# Editing an antibody against a DUF370 protein

The target is a DUF370 domain-containing protein from a Bacillota bacterium.

Target sequence: MFLHLGGSTIIPAEEVIMILDLKSARQSKITMELISLLEAEGMIAEASPGVHKSLTITDDKAYLSPISSVTLKNRLHFWLGSEKEG

Starting antibody Fv, numbered sequentially along each chain: VH: EVQLVESGGGLVQPGRSLRLSCTTSGFILRYFEISWFRQAPGKGLEWVGFIQSKKRGGTAEYAAFVKGRFTISRDDSRSIAYLQMTSLKPEDTAVYYCSRQNKLFYAFLYWGQGTLVTVSS VL: DILMTQTPLSLSVTPGQPASISCKSSQSLLNSQGVNLLYWYLQKPGQSPQLLIYEGSDRASGVPERFSGSGSGTDFTLKIRRVEAEDVGVYYCMQKLQDPITFGQGTKVEIK

Computed backbone of the complex, before any changes:
Amino acid sequence: MFLHLGGSTIIPAEEVIMILDLKSARQSKITMELISLLEAEGMIAEASPGVHKSLTITDDKAYLSPISSVTLKNRLHFWLGSEKEG
Amino acid sequence: EVQLVESGGGLVQPGRSLRLSCTTSGFILRYFEISWFRQAPGKGLEWVGFIQSKKRGGTAEYAAFVKGRFTISRDDSRSIAYLQMTSLKPEDTAVYYCSRQNKLFYAFLYWGQGTLVTVSS
Amino acid sequence: DILMTQTPLSLSVTPGQPASISCKSSQSLLNSQGVNLLYWYLQKPGQSPQLLIYEGSDRASGVPERFSGSGSGTDFTLKIRRVEAEDVGVYYCMQKLQDPITFGQGTKVEIK
Repeated sequence: MFLHLGGSTIIPAEEVIMILDLKSARQSKITMELISLLEAEGMIAEASPGVHKSLTITDDKAYLSPISSVTLKNRLHFWLGSEKEG
Repeated sequence: EVQLVESGGGLVQPGRSLRLSCTTSGFILRYFEISWFRQAPGKGLEWVGFIQSKKRGGTAEYAAFVKGRFTISRDDSRSIAYLQMTSLKPEDTAVYYCSRQNKLFYAFLYWGQGTLVTVSS
Repeated sequence: DILMTQTPLSLSVTPGQPASISCKSSQSLLNSQGVNLLYWYLQKPGQSPQLLIYEGSDRASGVPERFSGSGSGTDFTLKIRRVEAEDVGVYYCMQKLQDPITFGQGTKVEIK
């Protein structure tokens, strides 16, 4: 199943390692230095241009999304719950 | 480390053309848009325009006061963005800066040192 | 175009004293997510602009805590709690809500 990150960006839900709240991450100097280095190397993709609320980390890349980490986590939780009902 | 270096500025006569270069390093240019700003001597900052990353379409947008006279382009394989200026006027006299945003802050965090363009008889 | 008006245009401050700069926009700078797309830059003499504050109130990395941004919508303030000699330069507010990106006129801060 797939997780919608905004715009036309859709990733396989099973590839998600973690979802970070960007406001909280931006308060950590070490975290922001690492993320900015990954950005420079092309390891961070934008789901859509503009202001972002969350960073979704996968095996391959990290994705900046305008959708909140809470919303994305709820979507992921609902997807996992729906599969178990089957 | 992220670096941008503008070059190509100088003294030119009104009506002539000049091409500025923004040479980039410390990041893979193809993933980023590049913006141009200018600052006339003793004056404030003005936005000139920008060029999208190739992934976003690779098109450019311009401020009204330069539209039709300036062209922004990019050569991602060489890590260079360009500002082609034509039909230069004395009011185009300024220090020209290129800048790259940091996507996490949605802000212009990285700036070059600037290159001076003087348009005078 | 969004007009950005800064006051004062010039400010002379004794070291260790506070400074306050106002920026007013001709329309709200809140985007659809409720984020103020208002930024503060410092341009020190002979240097390129450096980012101080993004999204109205958040300090960029490495910016001292004496700098704070506040306000929302159309009215914004940059405060320097205790001005230091290294804070000399021209301060600009900038909006990124819509193209063309526009700046305030600048506020020159000097030590007296």

Every structure and binding call here comes from prediction, and none has been measured.

## CDR-H3 and CDR-H1

Q: True or false: the heavy-chain N102G variant and the starting design are predicted to bind about equally?

A: False; the variant is predicted to bind far worse. In CDR-H3, N102 hydrogen-bonds to E39 on a target helix, and with glycine no reliable complex emerges. Removing the side chain probably costs that bond and loosens the loop. The starting design remains the current lead.

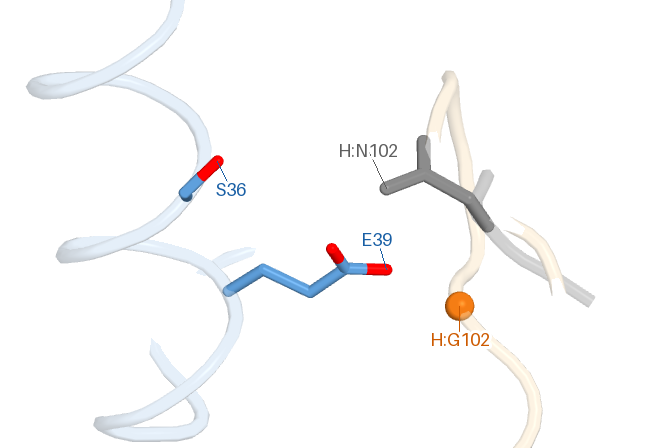
Heavy-chain N102G near target S36 and E39, with the old side chain gray, the new one orange and target residues blue. Throughout, dashed lines are the polar contacts of just the one model drawn; the text counts only contacts that most of the models share.

Q: Is the heavy-chain I28V/K103W/L104V version expected to be a better binder than the current lead?

A: Yes, it is predicted to be better, and all three edits carry forward. K103 lay against target E39 and E46, with a backbone hydrogen bond to E39. W103 instead covers target I44, A45, E46 and L64, a strand surface suited to a broad ring, and bonds through its backbone to H52. V104 keeps leucine's backbone bond to target R26 and its contact with M32 and I35, while also nestling against L22 and R26.

In CDR-H1, V28 moves its backbone bond from target A40 to E39 and its packing from E41 to G42, while heavy-chain F27 leaves A40. This step alone cannot divide the credit among the edits.

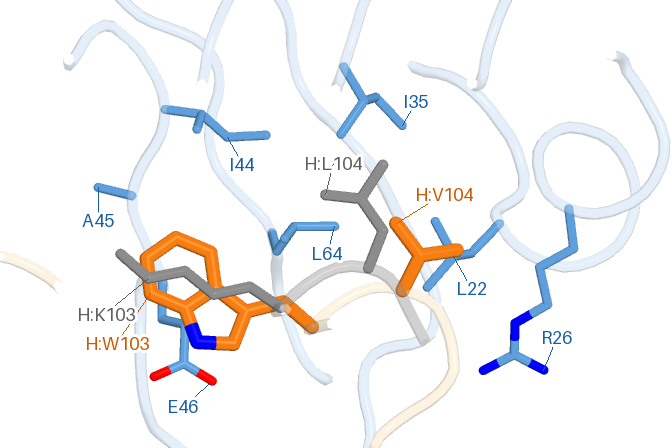
Heavy-chain K103W/L104V with target L22, R26, I35, I44, A45, E46 and L64.

## Around target R26

Q: Is light-chain Y54W predicted to strengthen or weaken binding?

A: It is predicted to weaken it greatly, so tyrosine stays. This framework residue rests against target R26, and with tryptophan the model cannot place the antibody with confidence. The larger ring may crowd an arginine that several binder residues share.

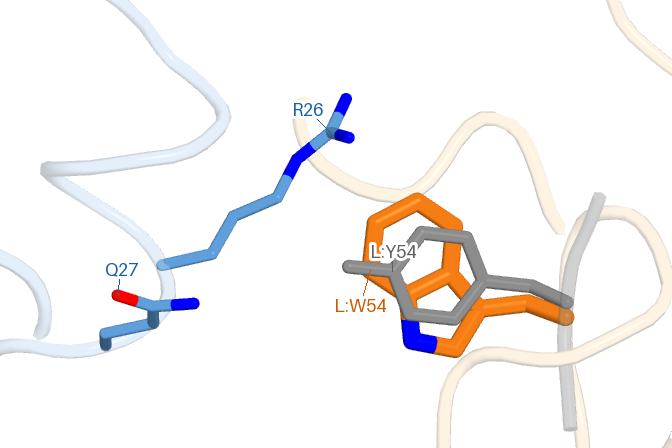
Light-chain Y54W beside target R26 and Q27.

Q: True or false: heavy-chain F105T leaves predicted binding about the same?

A: False; predicted binding is far worse, and the edit is dropped. F105, in CDR-H3, lies against target R26 and M32, and the threonine variant has no dependable binding mode. Arginine and methionine both pair well with an aromatic face, which a short, polar side chain probably cannot replace.

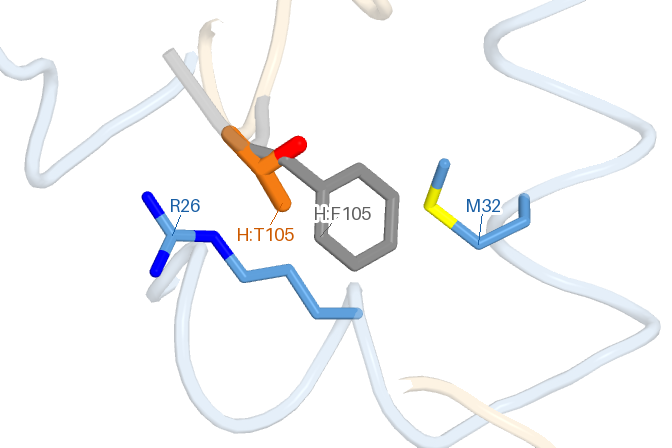
Heavy-chain F105T beside target R26 and M32.

## CDR-H3 against the target's strands and loops

Q: Could you check whether heavy-chain W103N makes a better predicted binder than the current lead?

A: No, it makes a much poorer one in the prediction. W103 spans target I44, A45, E46 and L64, whereas asparagine yields no trustworthy complex. A small amide seems unable to cover this largely nonpolar patch, so W103 stays.

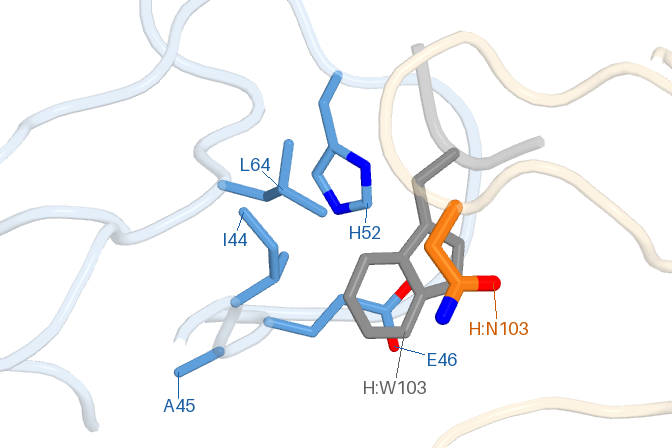
Heavy-chain W103N with target I44, A45, E46, H52 and L64.

Q: Is heavy-chain W103H expected to strengthen or weaken binding?

A: It is expected to weaken it, and is not kept. Histidine only grazes target E39, E46, H52 and L64. Heavy-chain V28 loses its backbone bond to E39, and V104 its packing against R26 and M32.

New salt bridges join heavy-chain R56 to target E46 and light-chain D58 to R26, and light-chain Q33 bonds to the backbone of V51. These apparently fail to make up for the smaller, more polar ring.

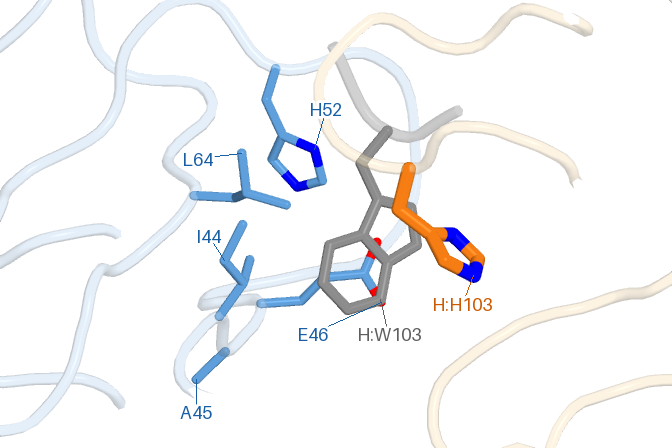
Heavy-chain W103H with target I44, A45, E46, H52 and L64.

Q: True or false: heavy-chain W103L with light-chain Q33N matches the current lead in predicted binding?

A: False; the pair is predicted to bind worse, and neither edit is kept. L103 touches target E39, E46 and L64 but misses I44 and A45, and its backbone bond moves from H52 to E39. In CDR-L1, Q33 brushed target V51, K53 and P66, while N33 brushes only P66.

Heavy-chain F27 and V28 return to the starting contacts with target A40 and E41, and V104 leaves L22. Losing tryptophan's breadth is a plausible cause, though Q33N may contribute.

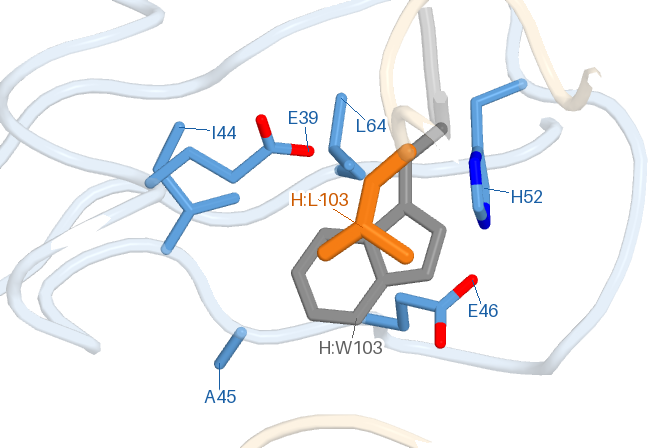
Heavy-chain W103L with target E39, I44, A45, E46, H52 and L64.

Q: Does heavy-chain Y106H give a better predicted binder than the current lead?

A: No, the prediction is far poorer, so Y106 stays. This CDR-H3 tyrosine lies on the target loop at G50 and V51, and histidine leaves the docking uncertain. Glycine exposes flat backbone and valine offers a nonpolar surface, both likely a better match for the larger ring.

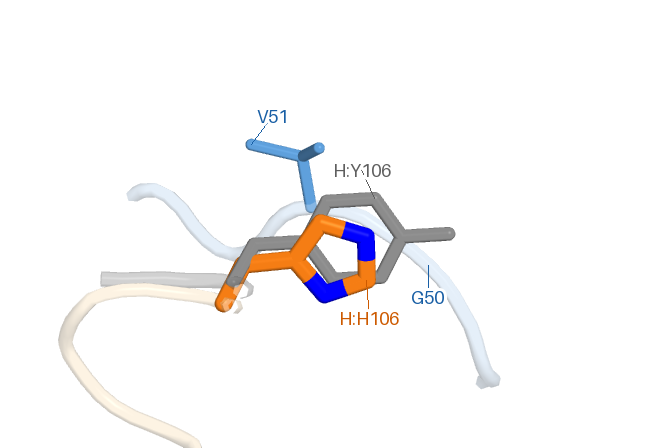
Heavy-chain Y106H beside target G50 and V51.

## CDR-H1 and the light-chain loops

Q: Is heavy-chain Y31H with light-chain L37Y/D58Y predicted to strengthen or weaken binding?

A: It is predicted to weaken it sharply, and all three edits are discarded. Heavy-chain Y31 sat against target G42, light-chain L37 in CDR-L1 skimmed V51, and D58 in CDR-L2 had no lasting contact. The variant gives no convincing complex, so the loss cannot be traced to any one edit.

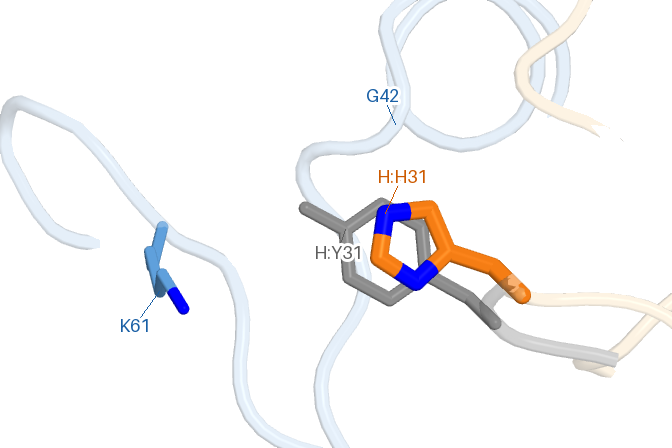
Heavy-chain Y31H near target G42 and K61.

Q: True or false: heavy-chain V28H with light-chain D58E is predicted to bind about as well as the current lead?

A: True, the predictions are about equal, and the lead is unchanged. H28 still meets target G42 but lacks valine's backbone bond to E39. E58, like the aspartate, holds no steady contact. At target R26, light-chain Y54 gains a hydrogen bond while heavy-chain V104 loses its backbone bond, so gains and losses may roughly cancel.

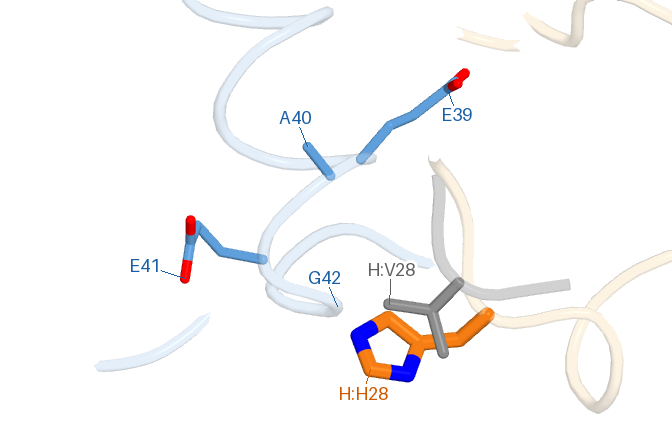
Heavy-chain V28H with target E39, A40, E41 and G42.

Q: Would you check whether light-chain D58T improves on the current lead in the prediction?

A: No, it is predicted to bind far worse and is set aside. D58 has no steady contact in the lead, yet threonine gives no reliable complex, so direct contacts do not explain the loss. Charge might: D58 forms a salt bridge with target R26 in the starting design, and the variant with glutamate holds up while those with threonine or tyrosine do not.

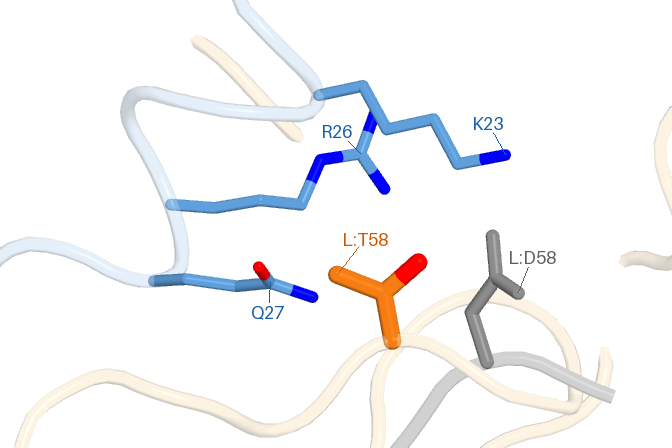
Light-chain D58T near target K23, R26 and Q27.

Q: Is heavy-chain F32Y predicted to strengthen or weaken binding?

A: It is predicted to strengthen it, and the variant becomes the current lead. F32, in CDR-H1, pressed against target E39. Y32 only lightly touches E39 and I44, and heavy-chain V28 loses its backbone bond to E39. A hydroxyl may suit this partly polar edge, but the contacts do not account for the gain.

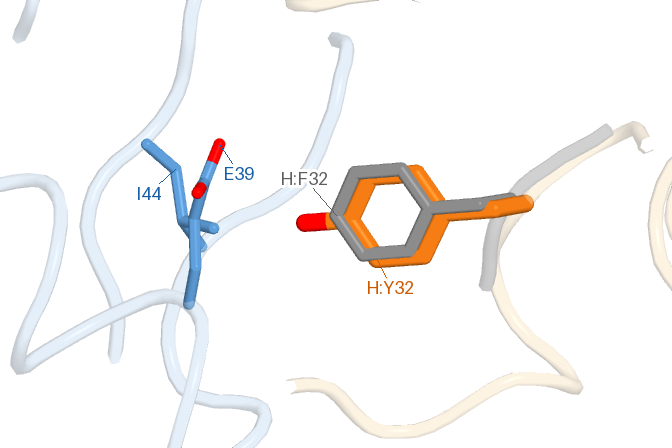
Heavy-chain F32Y beside target E39 and I44.

## Heavy-chain loops facing the target

Q: True or false: heavy-chain V104L, which restores the original residue, leaves predicted binding about equal?

A: False; predicted binding is far worse, so valine stays. Leucine still contacts target L22, M32, I35 and L64 and keeps the backbone bond to R26. However, it no longer packs against R26, and light-chain E55 loses its salt bridge to that arginine.

The longer side chain may disturb the fit around R26. Leucine and this salt bridge coexisted in the starting design, so the effect probably depends on neighbors such as heavy-chain W103.

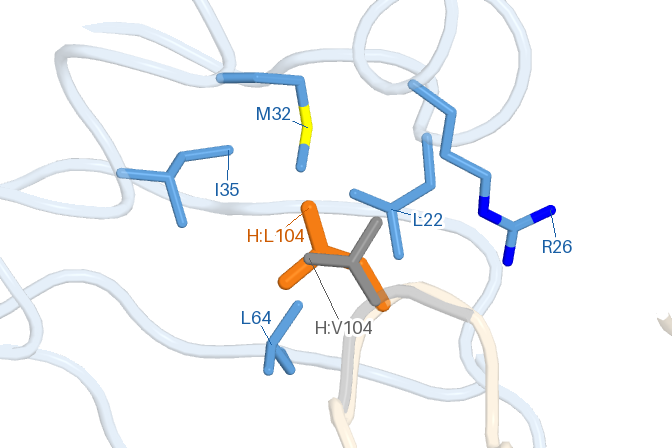
Heavy-chain V104L with target L22, R26, M32, I35 and L64.

Q: Is the heavy-chain Y31D version expected to bind better than the current lead?

A: Yes, it is predicted to bind better, and Y31D is kept. Y31 rested on target G42, while D31 has no persistent contact. The ring is evidently dispensable here, but no new interaction explains the improvement.

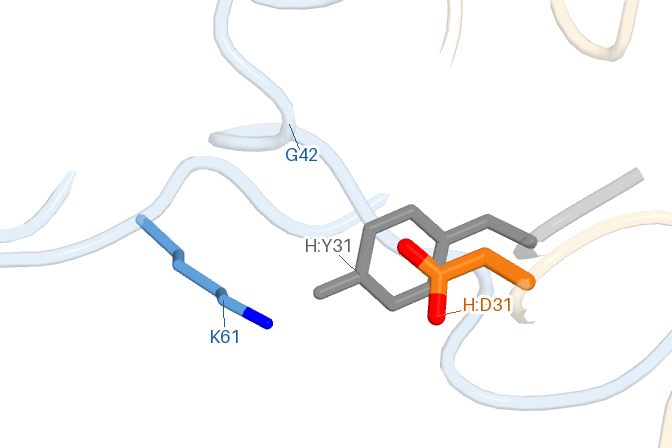
Heavy-chain Y31D near target G42 and K61.

Q: Is heavy-chain R56P expected to strengthen or weaken binding?

A: It is expected to weaken it, so arginine stays. R56 reaches from CDR-H2 to lie against target P49, a contact that proline loses. Proline also removes a positive charge near target E46 and restricts the backbone, either of which could add to the cost.

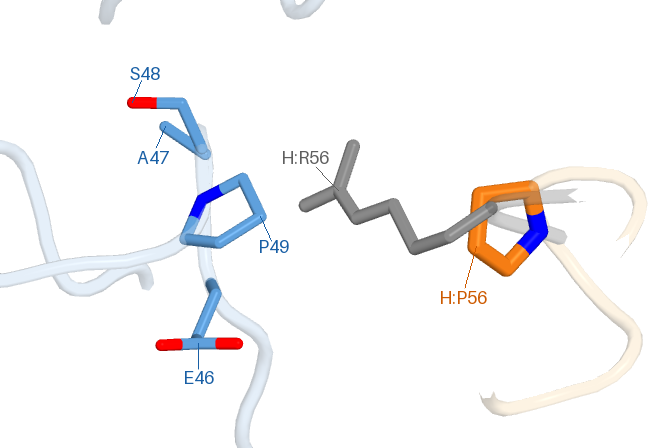
Heavy-chain R56P near target E46, A47, S48 and P49.

## The margins of the interface

Q: True or false: the light-chain I101P variant and the current lead have about equal predicted binding?

A: True, the predictions are on par, and the lead keeps isoleucine. Neither residue at this CDR-L3 position engages the target, which probably explains why even proline is tolerated.

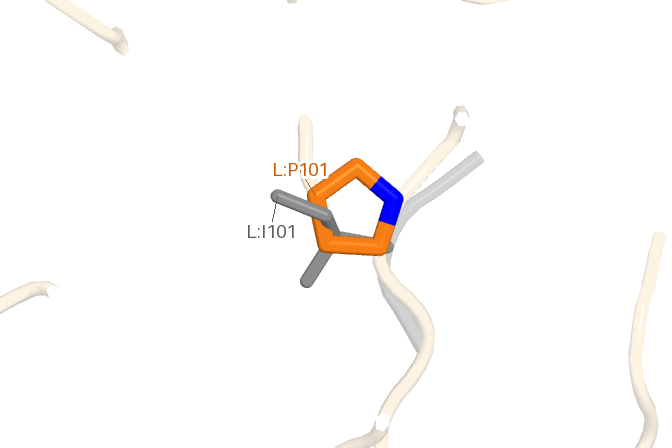
Light-chain I101P, with no target residue close enough to be drawn.

Q: Does heavy-chain Q101L with light-chain A60L make a better predicted binder?

A: Yes, the pair is predicted to bind better, and both edits join the current lead. Q101, in CDR-H3, grazed target E46, whereas L101 has no steady contact. Light-chain position 60, in CDR-L2, has none before or after. The leucines might support the loops from within the antibody, but the contacts show neither why this step helps nor which edit matters.

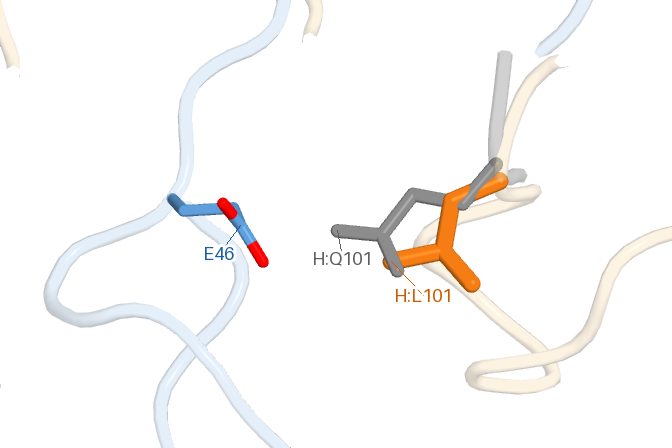
Heavy-chain Q101L near target E46.

Q: Is light-chain V35M predicted to strengthen or weaken binding?

A: Neither; predicted binding stays about the same, and the edit is not adopted. V35, in CDR-L1, only brushes target V51, while the longer methionine settles against it. Closer contact at this edge seems to add little.

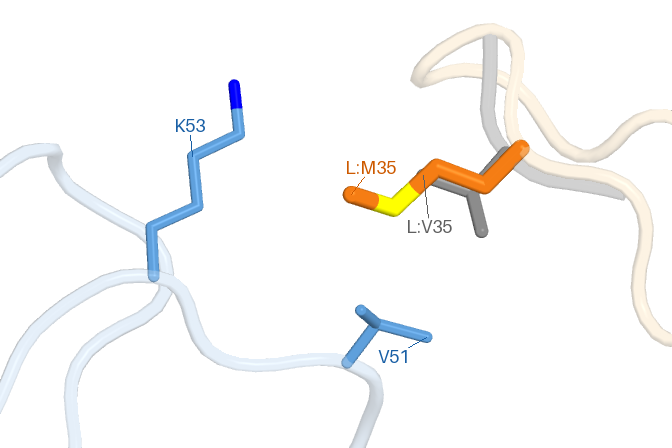
Light-chain V35M beside target V51 and K53.

## What this target wants from a binder

The best design carries heavy-chain I28V/Y31D/F32Y/Q101L/K103W/L104V and light-chain A60L. It is predicted to bind far better than the starting design, with a confidently modelled interface.

Its sequence: VH: EVQLVESGGGLVQPGRSLRLSCTTSGFVLRDYEISWFRQAPGKGLEWVGFIQSKKRGGTAEYAAFVKGRFTISRDDSRSIAYLQMTSLKPEDTAVYYCSRLNWVFYAFLYWGQGTLVTVSS VL: DILMTQTPLSLSVTPGQPASISCKSSQSLLNSQGVNLLYWYLQKPGQSPQLLIYEGSDRLSGVPERFSGSGSGTDFTLKIRRVEAEDVGVYYCMQKLQDPITFGQGTKVEIK

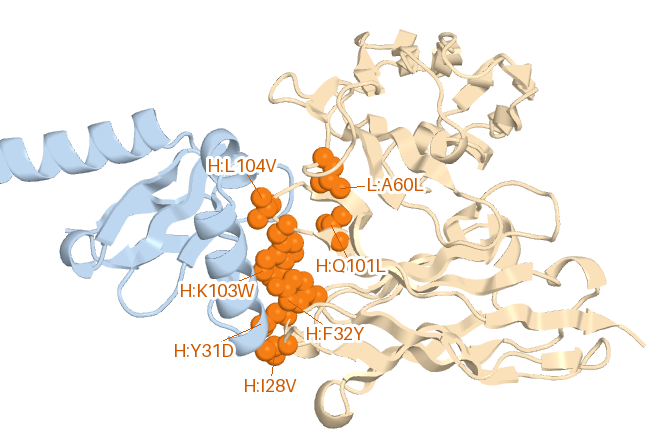
The whole final complex, with the target pale blue, the binder pale orange and side chains that differ from the start as orange spheres.

The predictions favor an interface carried by heavy-chain CDR-H3. Position 103 needs a broad aromatic side chain, with tryptophan covering target I44, A45, E46 and L64. Position 104 suits a compact hydrophobic one, with valine fitting among target L22, R26, M32, I35 and L64. The rings of F105, against target R26 and M32, and Y106, against G50 and V51, are both worth preserving.

Around this core, the models favor surrounding target R26 with light-chain Y54 and a salt bridge from E55, while keeping an acidic residue at light-chain 58. Target E39 takes a salt bridge from heavy-chain R100, and heavy-chain N102, its early hydrogen-bond partner, should not give way to glycine. Heavy-chain V28 and R56 hold the edges at target G42 and P49. Tyrosine at heavy-chain 32, aspartate at 31 and the paired leucines at heavy-chain 101 and light-chain 60 are also favored, for reasons the contacts leave open.

The predictions argue against shrinking the CDR-H3 aromatics, adding bulk at heavy-chain 104 or light-chain 54, and placing proline at heavy-chain 56. They also caution against treating a residue as free to change just because it has no steady contact with the target.